# A nanobody against the exodeoxyribonuclease 7 small subunit

The surface this nanobody covers is mostly helical and strongly acidic, with a small hydrophobic patch and some basic side chains set among the carboxylates. It belongs to the small subunit of exodeoxyribonuclease 7 from Actinomycetes. Nothing here is measured in a lab: a prediction model supplies the structures and judges every outcome.

Target sequence: MATETENATATEFPDIAEMSYEEARAELIEVVKGLENPEAPLEDTMKLWDRGEALAGHCQQILDAAQAKLEARQVG

Starting nanobody: QLQLVESGGGLVQAGGSMRLSCAASGTISVFEWGWHRQAPGKQRELVAKIYRRRTTYDDSVKGRFTISRDNTKNTVYLQMNSLKVEDTAVYYCAAAFAYLKALGYWGQGTQVTVSS

Backbone model:
């Protein structure tokens, strides 16, 4: 009867929370390039993947917040 | 692929100064950057590194060498002052994701020769 209600990815990379959208997007681009490297060790590839997911999530959160602010101005 | 091109090496007299440059093909603010050197018959050693606002120096170069970067030119620098004969080595620019252990990118190296 165990349920999974928590995603721990953000706690693995606490520096991401402090990034601007532009900073996170710039790193995400380089992470994706790094994932395309067939010479990369598995451990590094897995860490890049986890990092990329966290960066993408952070970018999405910032975009969602910006959209919500724009919608509030249009209503108000 | 991130590409690194070093320049600025050469011959200099002891006590002199030299600036090395490392031009990069990608966004330099993302990576941890390092200058390494390898003297004849010795293992490659870290000289200086920079990540975000933090810098670290080998004790043998503290107060004499300064690592810096210019994001607008996608270039990392090593300013070397008060050069000594023991600073003679091939100097390599390197970049890596700060949170990885093995994946990294290296330049071709530039020779620095300090004569007495």
């Amino acid at each position: 009867m165990a349920t999974e209600t928590e995603n721990a990815t953000a706690t693995e990379f606490p520096d991401i929370a402090e990034m601007s959208y532009e900073e996170a997007r710039a790193e995400l681009i380089e992470v994706v390039k790094g994932l395309e490297n067939p010479e990369a060790p598995l451990e590094d590839t897995m860490k890049l993947w986890d990092r990329g997911e966290a960066l993408a999530g952070h970018c999405q959160q910032i975009l969602d917040a910006a959209q919500a602010k724009l919608e509030a101005r249009q209503v108000g | 692929q991130l590409q690194l091109v070093e320049s600025g090496g050469g011959l200099v007299q002891a006590g002199g100064s030299m600036r090395l440059s490392c031009a990069a093909s990608g966004t330099i603010s993302v990576f941890e950057w390092g200058w390494h050197r390898q003297a004849p018959g010795k293992q490659r050693e870290l000289v200086a590194k920079i990540y975000r606002r933090r810098t670290t120096y080998d004790d043998s170069v503290k107060g004499r060498f300064t690592i810096s970067r210019d994001n607008t030119k996608n270039t990392v620098y090593l300013q070397m002052n008060s050069l000594k004969v023991e600073d003679t080595a091939v100097y390599y620019c390197a970049a890596a994701f700060a949170y990885l252990k093995a994946l990294g990118y290296w330049g071709q190296g530039t020779q620095v020769t300090v004569s007495s």

Numbering runs sequentially along each chain and follows no antibody scheme. At the start, V30 and F31 of CDR1 lie against the target helix carrying A26, E27 and E30, and R52 of CDR2 pairs with target D15. CDR3 spreads over target V31 and L48 and extends to D44 and P41. Each candidate is made from the working design, the best so far, and compared with it.

## CDR2 and the acidic flank

The first candidate carries T56→D in CDR2, and it ranks higher. Neither side chain keeps a steady contact with the target, so local contacts do not explain the gain. Further away, binder L100 picks up target R51 and binder L103 picks up target L48. D56 is carried forward.

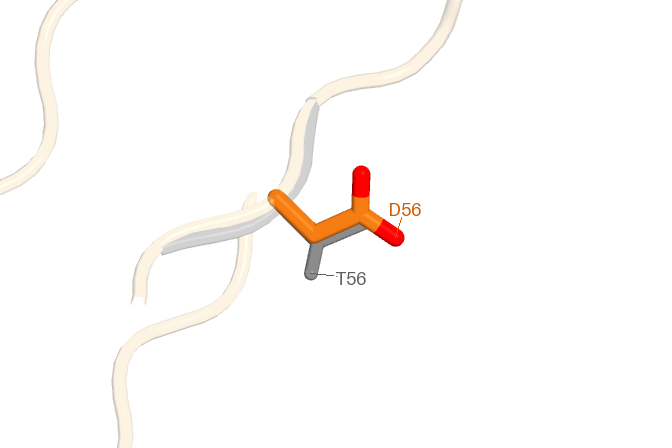
T56→D, with the old binder laid onto the new pose, the old side chain gray and the new one orange; target residues, blue in these close-ups, are too distant to appear here. In every panel, a dashed line is a polar contact in that particular model; the description keeps to bonds found in a majority of the models.

Combining R52→S with F97→I in CDR3 makes predicted affinity much lower. In the working design, R52 forms a salt bridge with target E23, hydrogen-bonds to the E18 backbone and rests on M19, while F97 covers target E27, E30, V31 and L48. The model cannot place the double mutant reliably, and either mutation could be responsible.

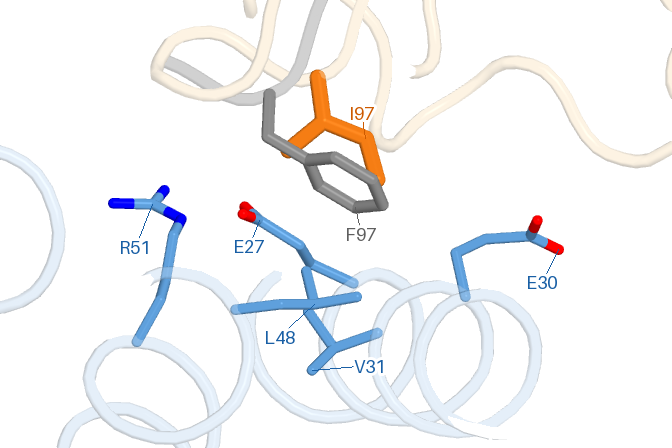
F97→I among target E27, E30, V31, L48 and R51.

With R52→Y alone, the modelled interface deteriorates sharply, again leaving no dependable pose. Tyrosine is large and can donate a hydrogen bond, but it has no positive charge for target E23. Bulk alone is apparently a poor substitute for arginine.

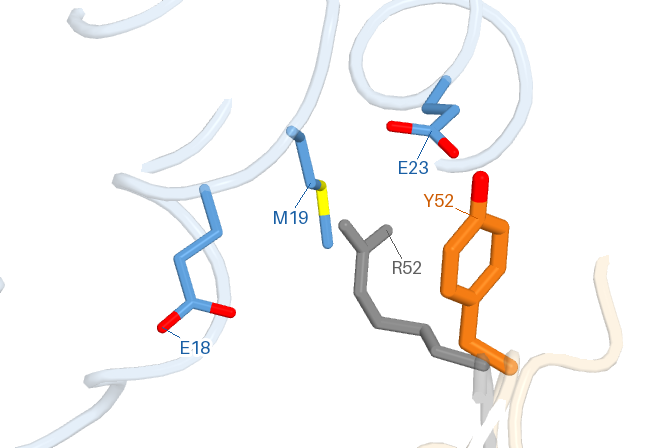
R52→Y laid onto the earlier design's pose, beside target E18, M19 and E23.

## CDR3 across the central patch

Y99→W makes the modelled interaction weaker. The tyrosine lies against target F13, P14 and D15, whereas the tryptophan sits on V31, L48 and R51 and hydrogen-bonds to E27. Binder L100 also trades target R51 for D44. The new contacts look reasonable, so the cost may lie in leaving the region around target F13.

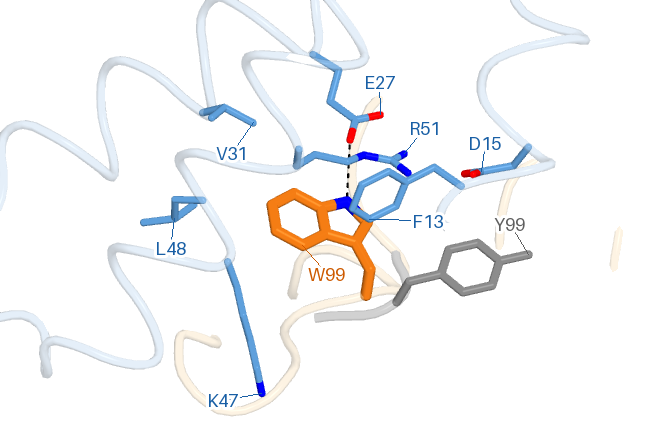
Y99→W with target F13, D15, E27, V31, L48 and R51.

The candidate with Y99→F ranks lower too. Removing only the hydroxyl moves the ring to target K47, L48 and R51. Binder F97 loses target E27, binder L103 loses target L48, and L100 makes the same trade as before. Both aromatic replacements thus abandon the tyrosine's site, which may be their shared weakness.

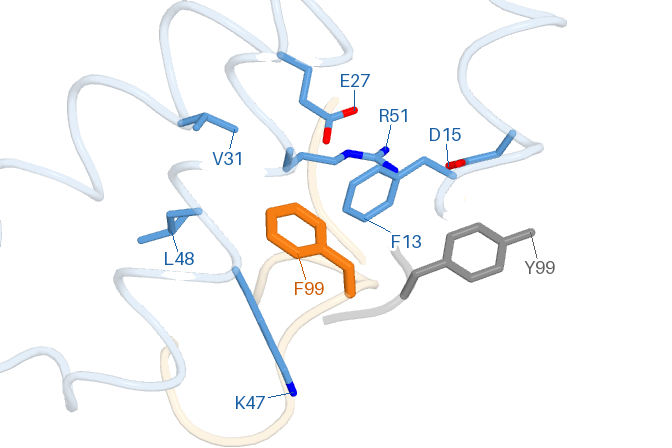
Y99→F with target F13, D15, K47, L48 and R51.

Next come A98→W and L103→R together, and predicted affinity is higher. Alanine only grazes target D15 and R51, but the indole lies against F13 and D15 and hydrogen-bonds to D15. Binder Y99 leaves target P14 and D15 to rest on R51 and hydrogen-bond to E27.

At position 103, arginine gives up leucine's packing against target D44 and L48 and finds no lasting partner. The contacts point to tryptophan, though this candidate cannot separate the two mutations. Both enter the working design.

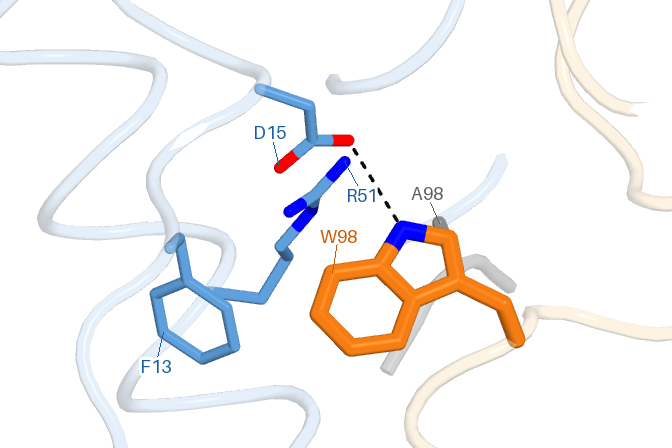
A98→W beside target F13, D15 and R51.

The reversal W98→A, with R103 retained, is far less likely to bind, by the model. The indole that meets target F13 and D15 is gone, and no convincing pose remains. This isolates W98 as important in this background, probably because it offers both a broad aromatic face and a hydrogen-bond donor.

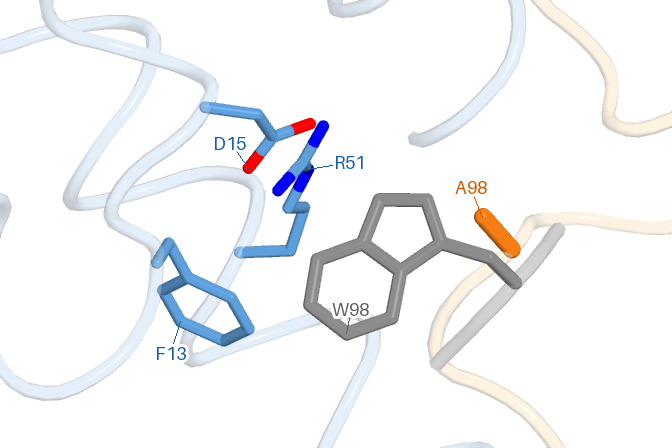
W98→A beside target F13, D15 and R51.

## Around the target's E23 and E27

R52→G ranks far lower than the working design. Without the arginine side chain, the salt bridge to target E23 and the bond to the E18 backbone disappear. The pose also shifts, and neighbouring binder Y51 loses its hydrogen bonds to target D15 and R51. R52 therefore seems to help hold this part of CDR2 in position.

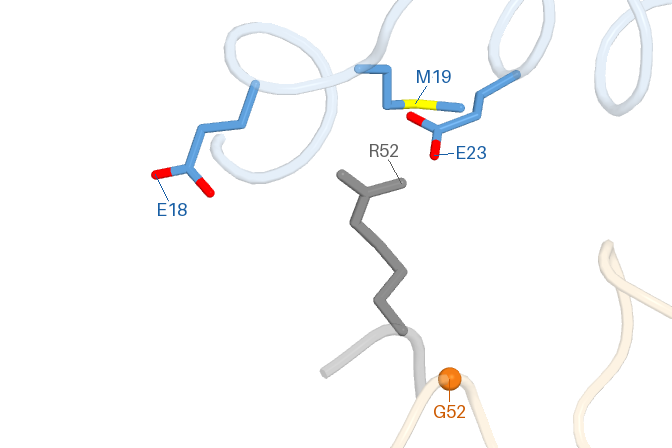
R52→G near target E18, M19 and E23.

Back in CDR3, Y99→L leaves the modelled interaction much weaker. The tyrosine now lies against target F13 and R51 while hydrogen-bonding to E27. Leucine is hydrophobic but shorter, with neither ring nor hydroxyl, which plausibly explains why the model finds no settled placement.

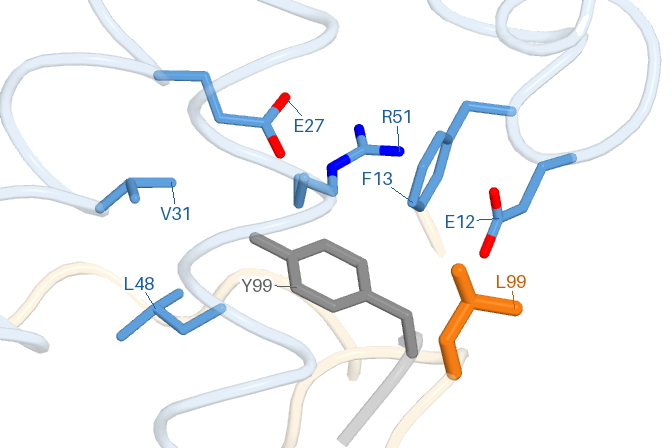
Y99→L among target E12, F13, E27, V31, L48 and R51.

Predicted affinity is also far lower with Y99→K, and the pose is again unresolved. Lysine could in principle pair with target E27, but it lacks a flat packing surface and would bring positive charge near target R51. An acidic target need not welcome a cation everywhere.

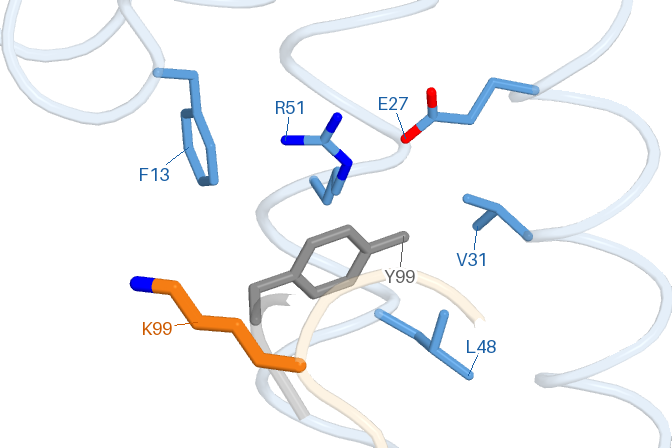
Y99→K among target F13, E27, V31, L48 and R51.

## CDR1 along the helix

V30→F leaves the ranking essentially unchanged. Phenylalanine touches the same target residues as valine, A26, E27 and E30. The site appears open enough to take a ring without offering it anything more, and the working design keeps valine.

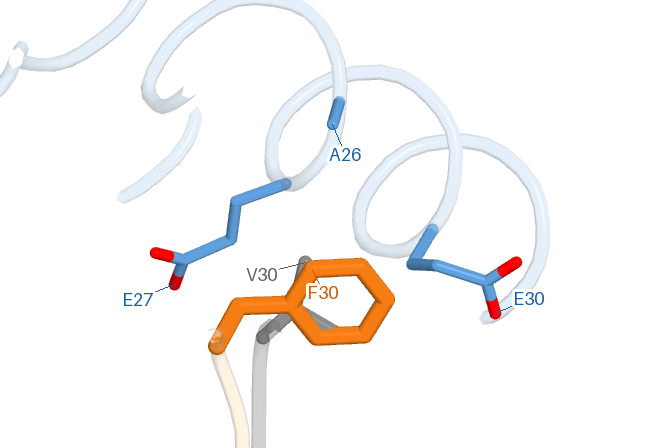
V30→F against target A26, E27 and E30.

When V30→I is paired with F31→S, the modelled interface deteriorates severely, with no trustworthy pose. The old contacts hardly account for this: isoleucine resembles valine, and F31 only brushes target E30. Since position 30 tolerates phenylalanine, the serine is the likelier cause, perhaps through a change in loop shape, but neither mutation is tested alone.

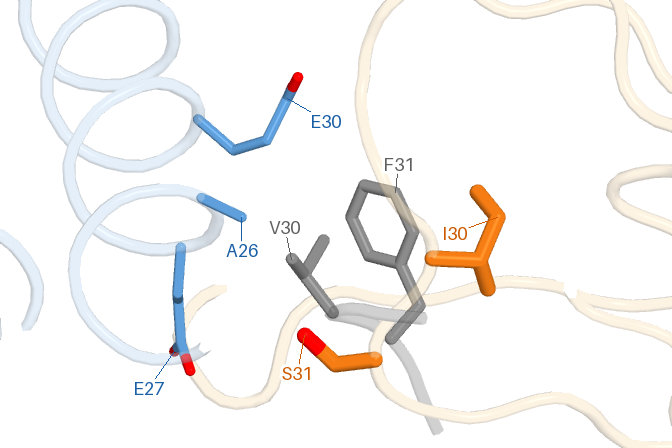
V30→I and F31→S laid onto the earlier design's pose, with target A26, E27 and E30.

## The adjoining CDR2 and CDR3 sites

The pair R52→K and F97→D ranks much lower, and the model cannot seat it with confidence. Lysine keeps the charge that pairs with target E23 but lacks arginine's reach and hydrogen-bonding geometry. Aspartate replaces a ring lying on target V31 and L48 with a negative charge close to E27 and E30. That looks the harsher change, although the pairing leaves open whether lysine alone would serve.

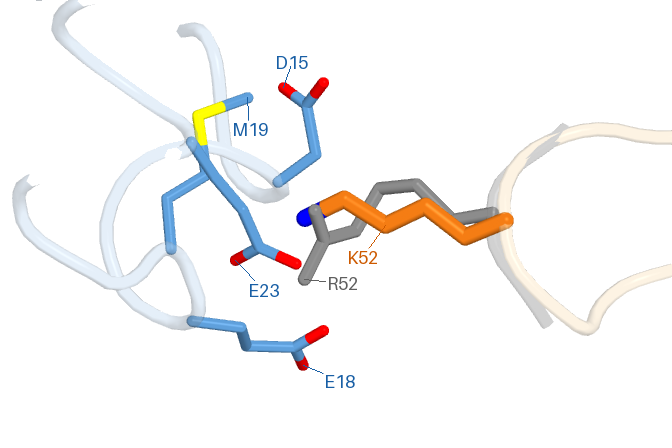
R52→K laid onto the earlier design's pose, with target D15, E18, M19 and E23.

Y51→R makes the nanobody much less likely to bind, by the model. The tyrosine rests on target D15 and hydrogen-bonds to both D15 and the target's R51, while the new arginine holds no stable contact. Binder A102 gains target P41, but binder R52, F97 and W98 lose target E23, E27 and F13, respectively. A neutral hydroxyl that both donates and accepts probably suits this mixed-charge site better than a cation.

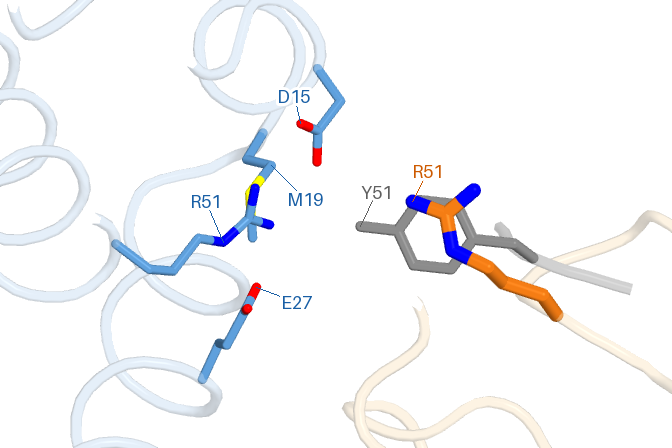
Binder Y51→R with target D15, M19, E27 and R51.

R52→G returns alongside L100→T, and the modelled interaction gets far weaker, leaving no reliable pose. Leucine fits against target D44, K47 and L48, where a shorter, polar threonine would presumably cover less surface. Because the glycine is already very damaging alone, the threonine's share is unknown.

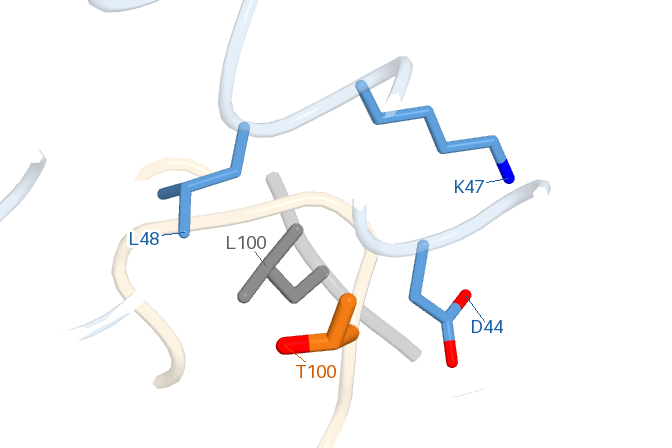
L100→T against target D44, K47 and L48.

## CDR3 from the target's F13 to D44

R103→L restores the starting residue, and the modelled interface improves. Where arginine has no steady partner, leucine nestles against target A40, P41 and D44, and its backbone hydrogen-bonds to D44. Despite the nearby acid, a nonpolar side chain seems to seat this stretch better, leaving the main chain to make the polar contact. The working design now carries D56, W98 and L103.

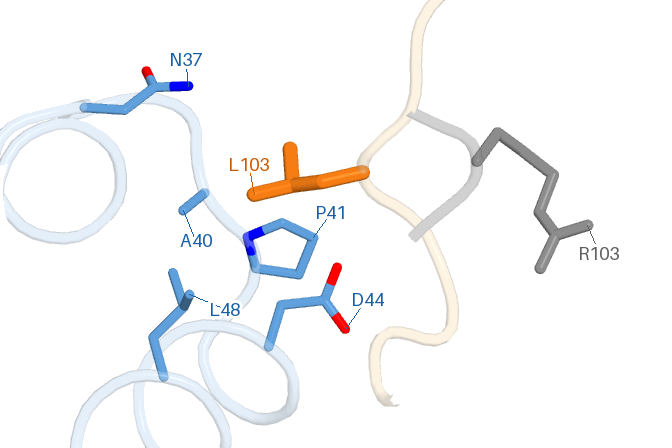
R103→L, with the old binder laid onto the new pose, beside target N37, A40, P41, D44 and L48.

On this background, W98→S gives much lower predicted affinity. Serine keeps none of the indole's contacts with target F13 and D15. The loss spreads along the loop, as binder F97 leaves target E27 and binder L103 leaves target A40 and P41. Like alanine, serine is probably too short, and its hydroxyl does not compensate.

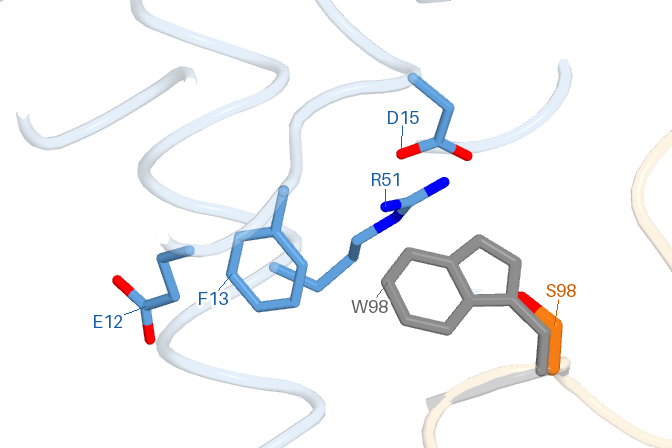
W98→S near target E12, F13, D15 and R51.

A candidate with Y99→F and L103→N ranks lower. Phenylalanine keeps the packing against target F13, K47 and R51 and adds L48, but cannot hydrogen-bond to E27. Asparagine loses leucine's hold on target A40, P41 and D44, and the backbone bonds from binder K101 and A102 to D44 go too. Binder W98 gains target R51, while binder F97 loses target E27. Each mutation removes something plausibly useful, so the decline cannot be assigned to one.

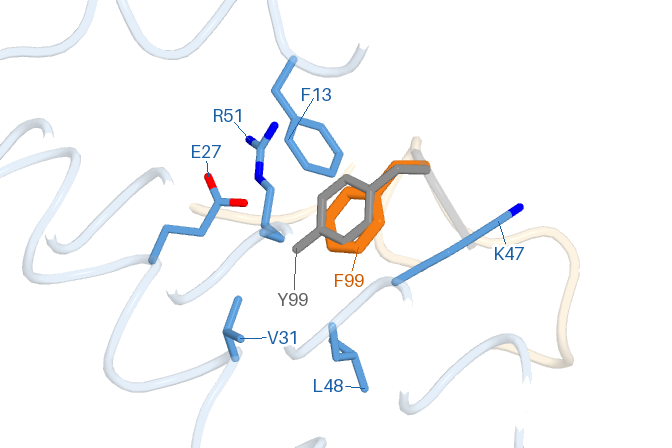
Y99→F among target F13, E27, V31, K47, L48 and R51.

With F97→H and K101→H, the modelled interaction becomes much weaker, and no clear pose emerges. Histidine is smaller and more polar than the phenylalanine covering target V31 and L48. K101 leans on target E43 and bonds to D44 through its backbone, and a mostly neutral histidine would remove a positive charge beside those acids. Either change could contribute.

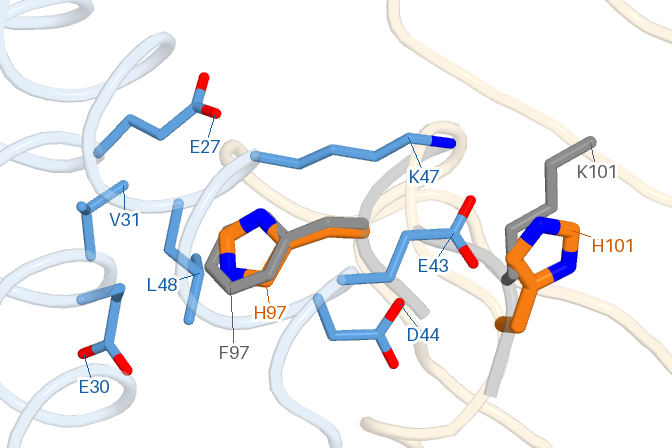
F97→H and K101→H with target E27, E30, V31, E43, D44, K47 and L48.

## The whole interface

The best design of the series differs from the start by T56→D and A98→W. It ranks far higher than the starting nanobody, and its predicted interface is moderately confident.

Final nanobody: QLQLVESGGGLVQAGGSMRLSCAASGTISVFEWGWHRQAPGKQRELVAKIYRRRTDYDDSVKGRFTISRDNTKNTVYLQMNSLKVEDTAVYYCAAAFWYLKALGYWGQGTQVTVSS

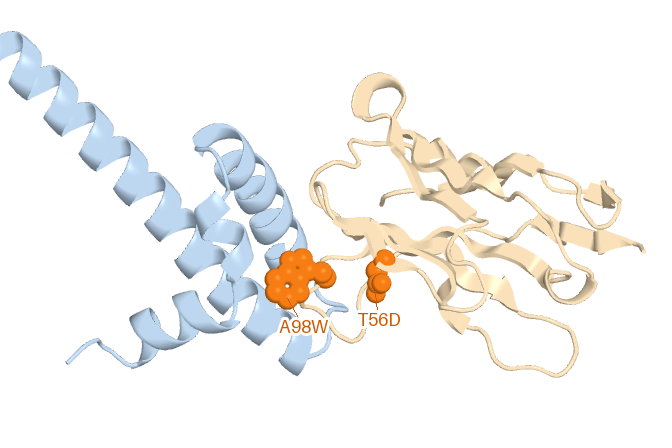
The final complex, with the target pale blue, the binder pale orange and the side chains from T56→D and A98→W as orange spheres.

The predictions favor an aromatic and aliphatic CDR3 laid across the target's hydrophobic patch, with hydrogen bonds to the surrounding acids. Binder position 98 does best with tryptophan, reaching target F13 and D15. At 99, tyrosine outranks every alternative tried, combining packing with a bond to target E27, and other aromatics cost less than leucine or lysine in the backgrounds tested. At 103, leucine is preferred against target A40 and P41, with the backbone of binder residues 101 to 103 engaging target D44. Binder F97 and L100 cover the patch around target V31 and L48, although they are only ever changed in double mutants.

In CDR2, the predictions favor tyrosine at 51, bridging target D15 and R51, and arginine at 52, paired with target E23. Binder R54 adds an untested salt bridge to target E18, and aspartate at 56 helps without a steady contact. In CDR1, position 30 accepts valine or phenylalanine, and F31 is prudent to keep.

The changes to avoid, by the model, are small side chains at binder positions 52 and 98, loss of the ring at 99, and positive charge added simply because the target is acidic. Arginine is favored at 52, where it has a specific partner, but the cations tried at 51, 99 and 103 all rank below the uncharged residues in the final design.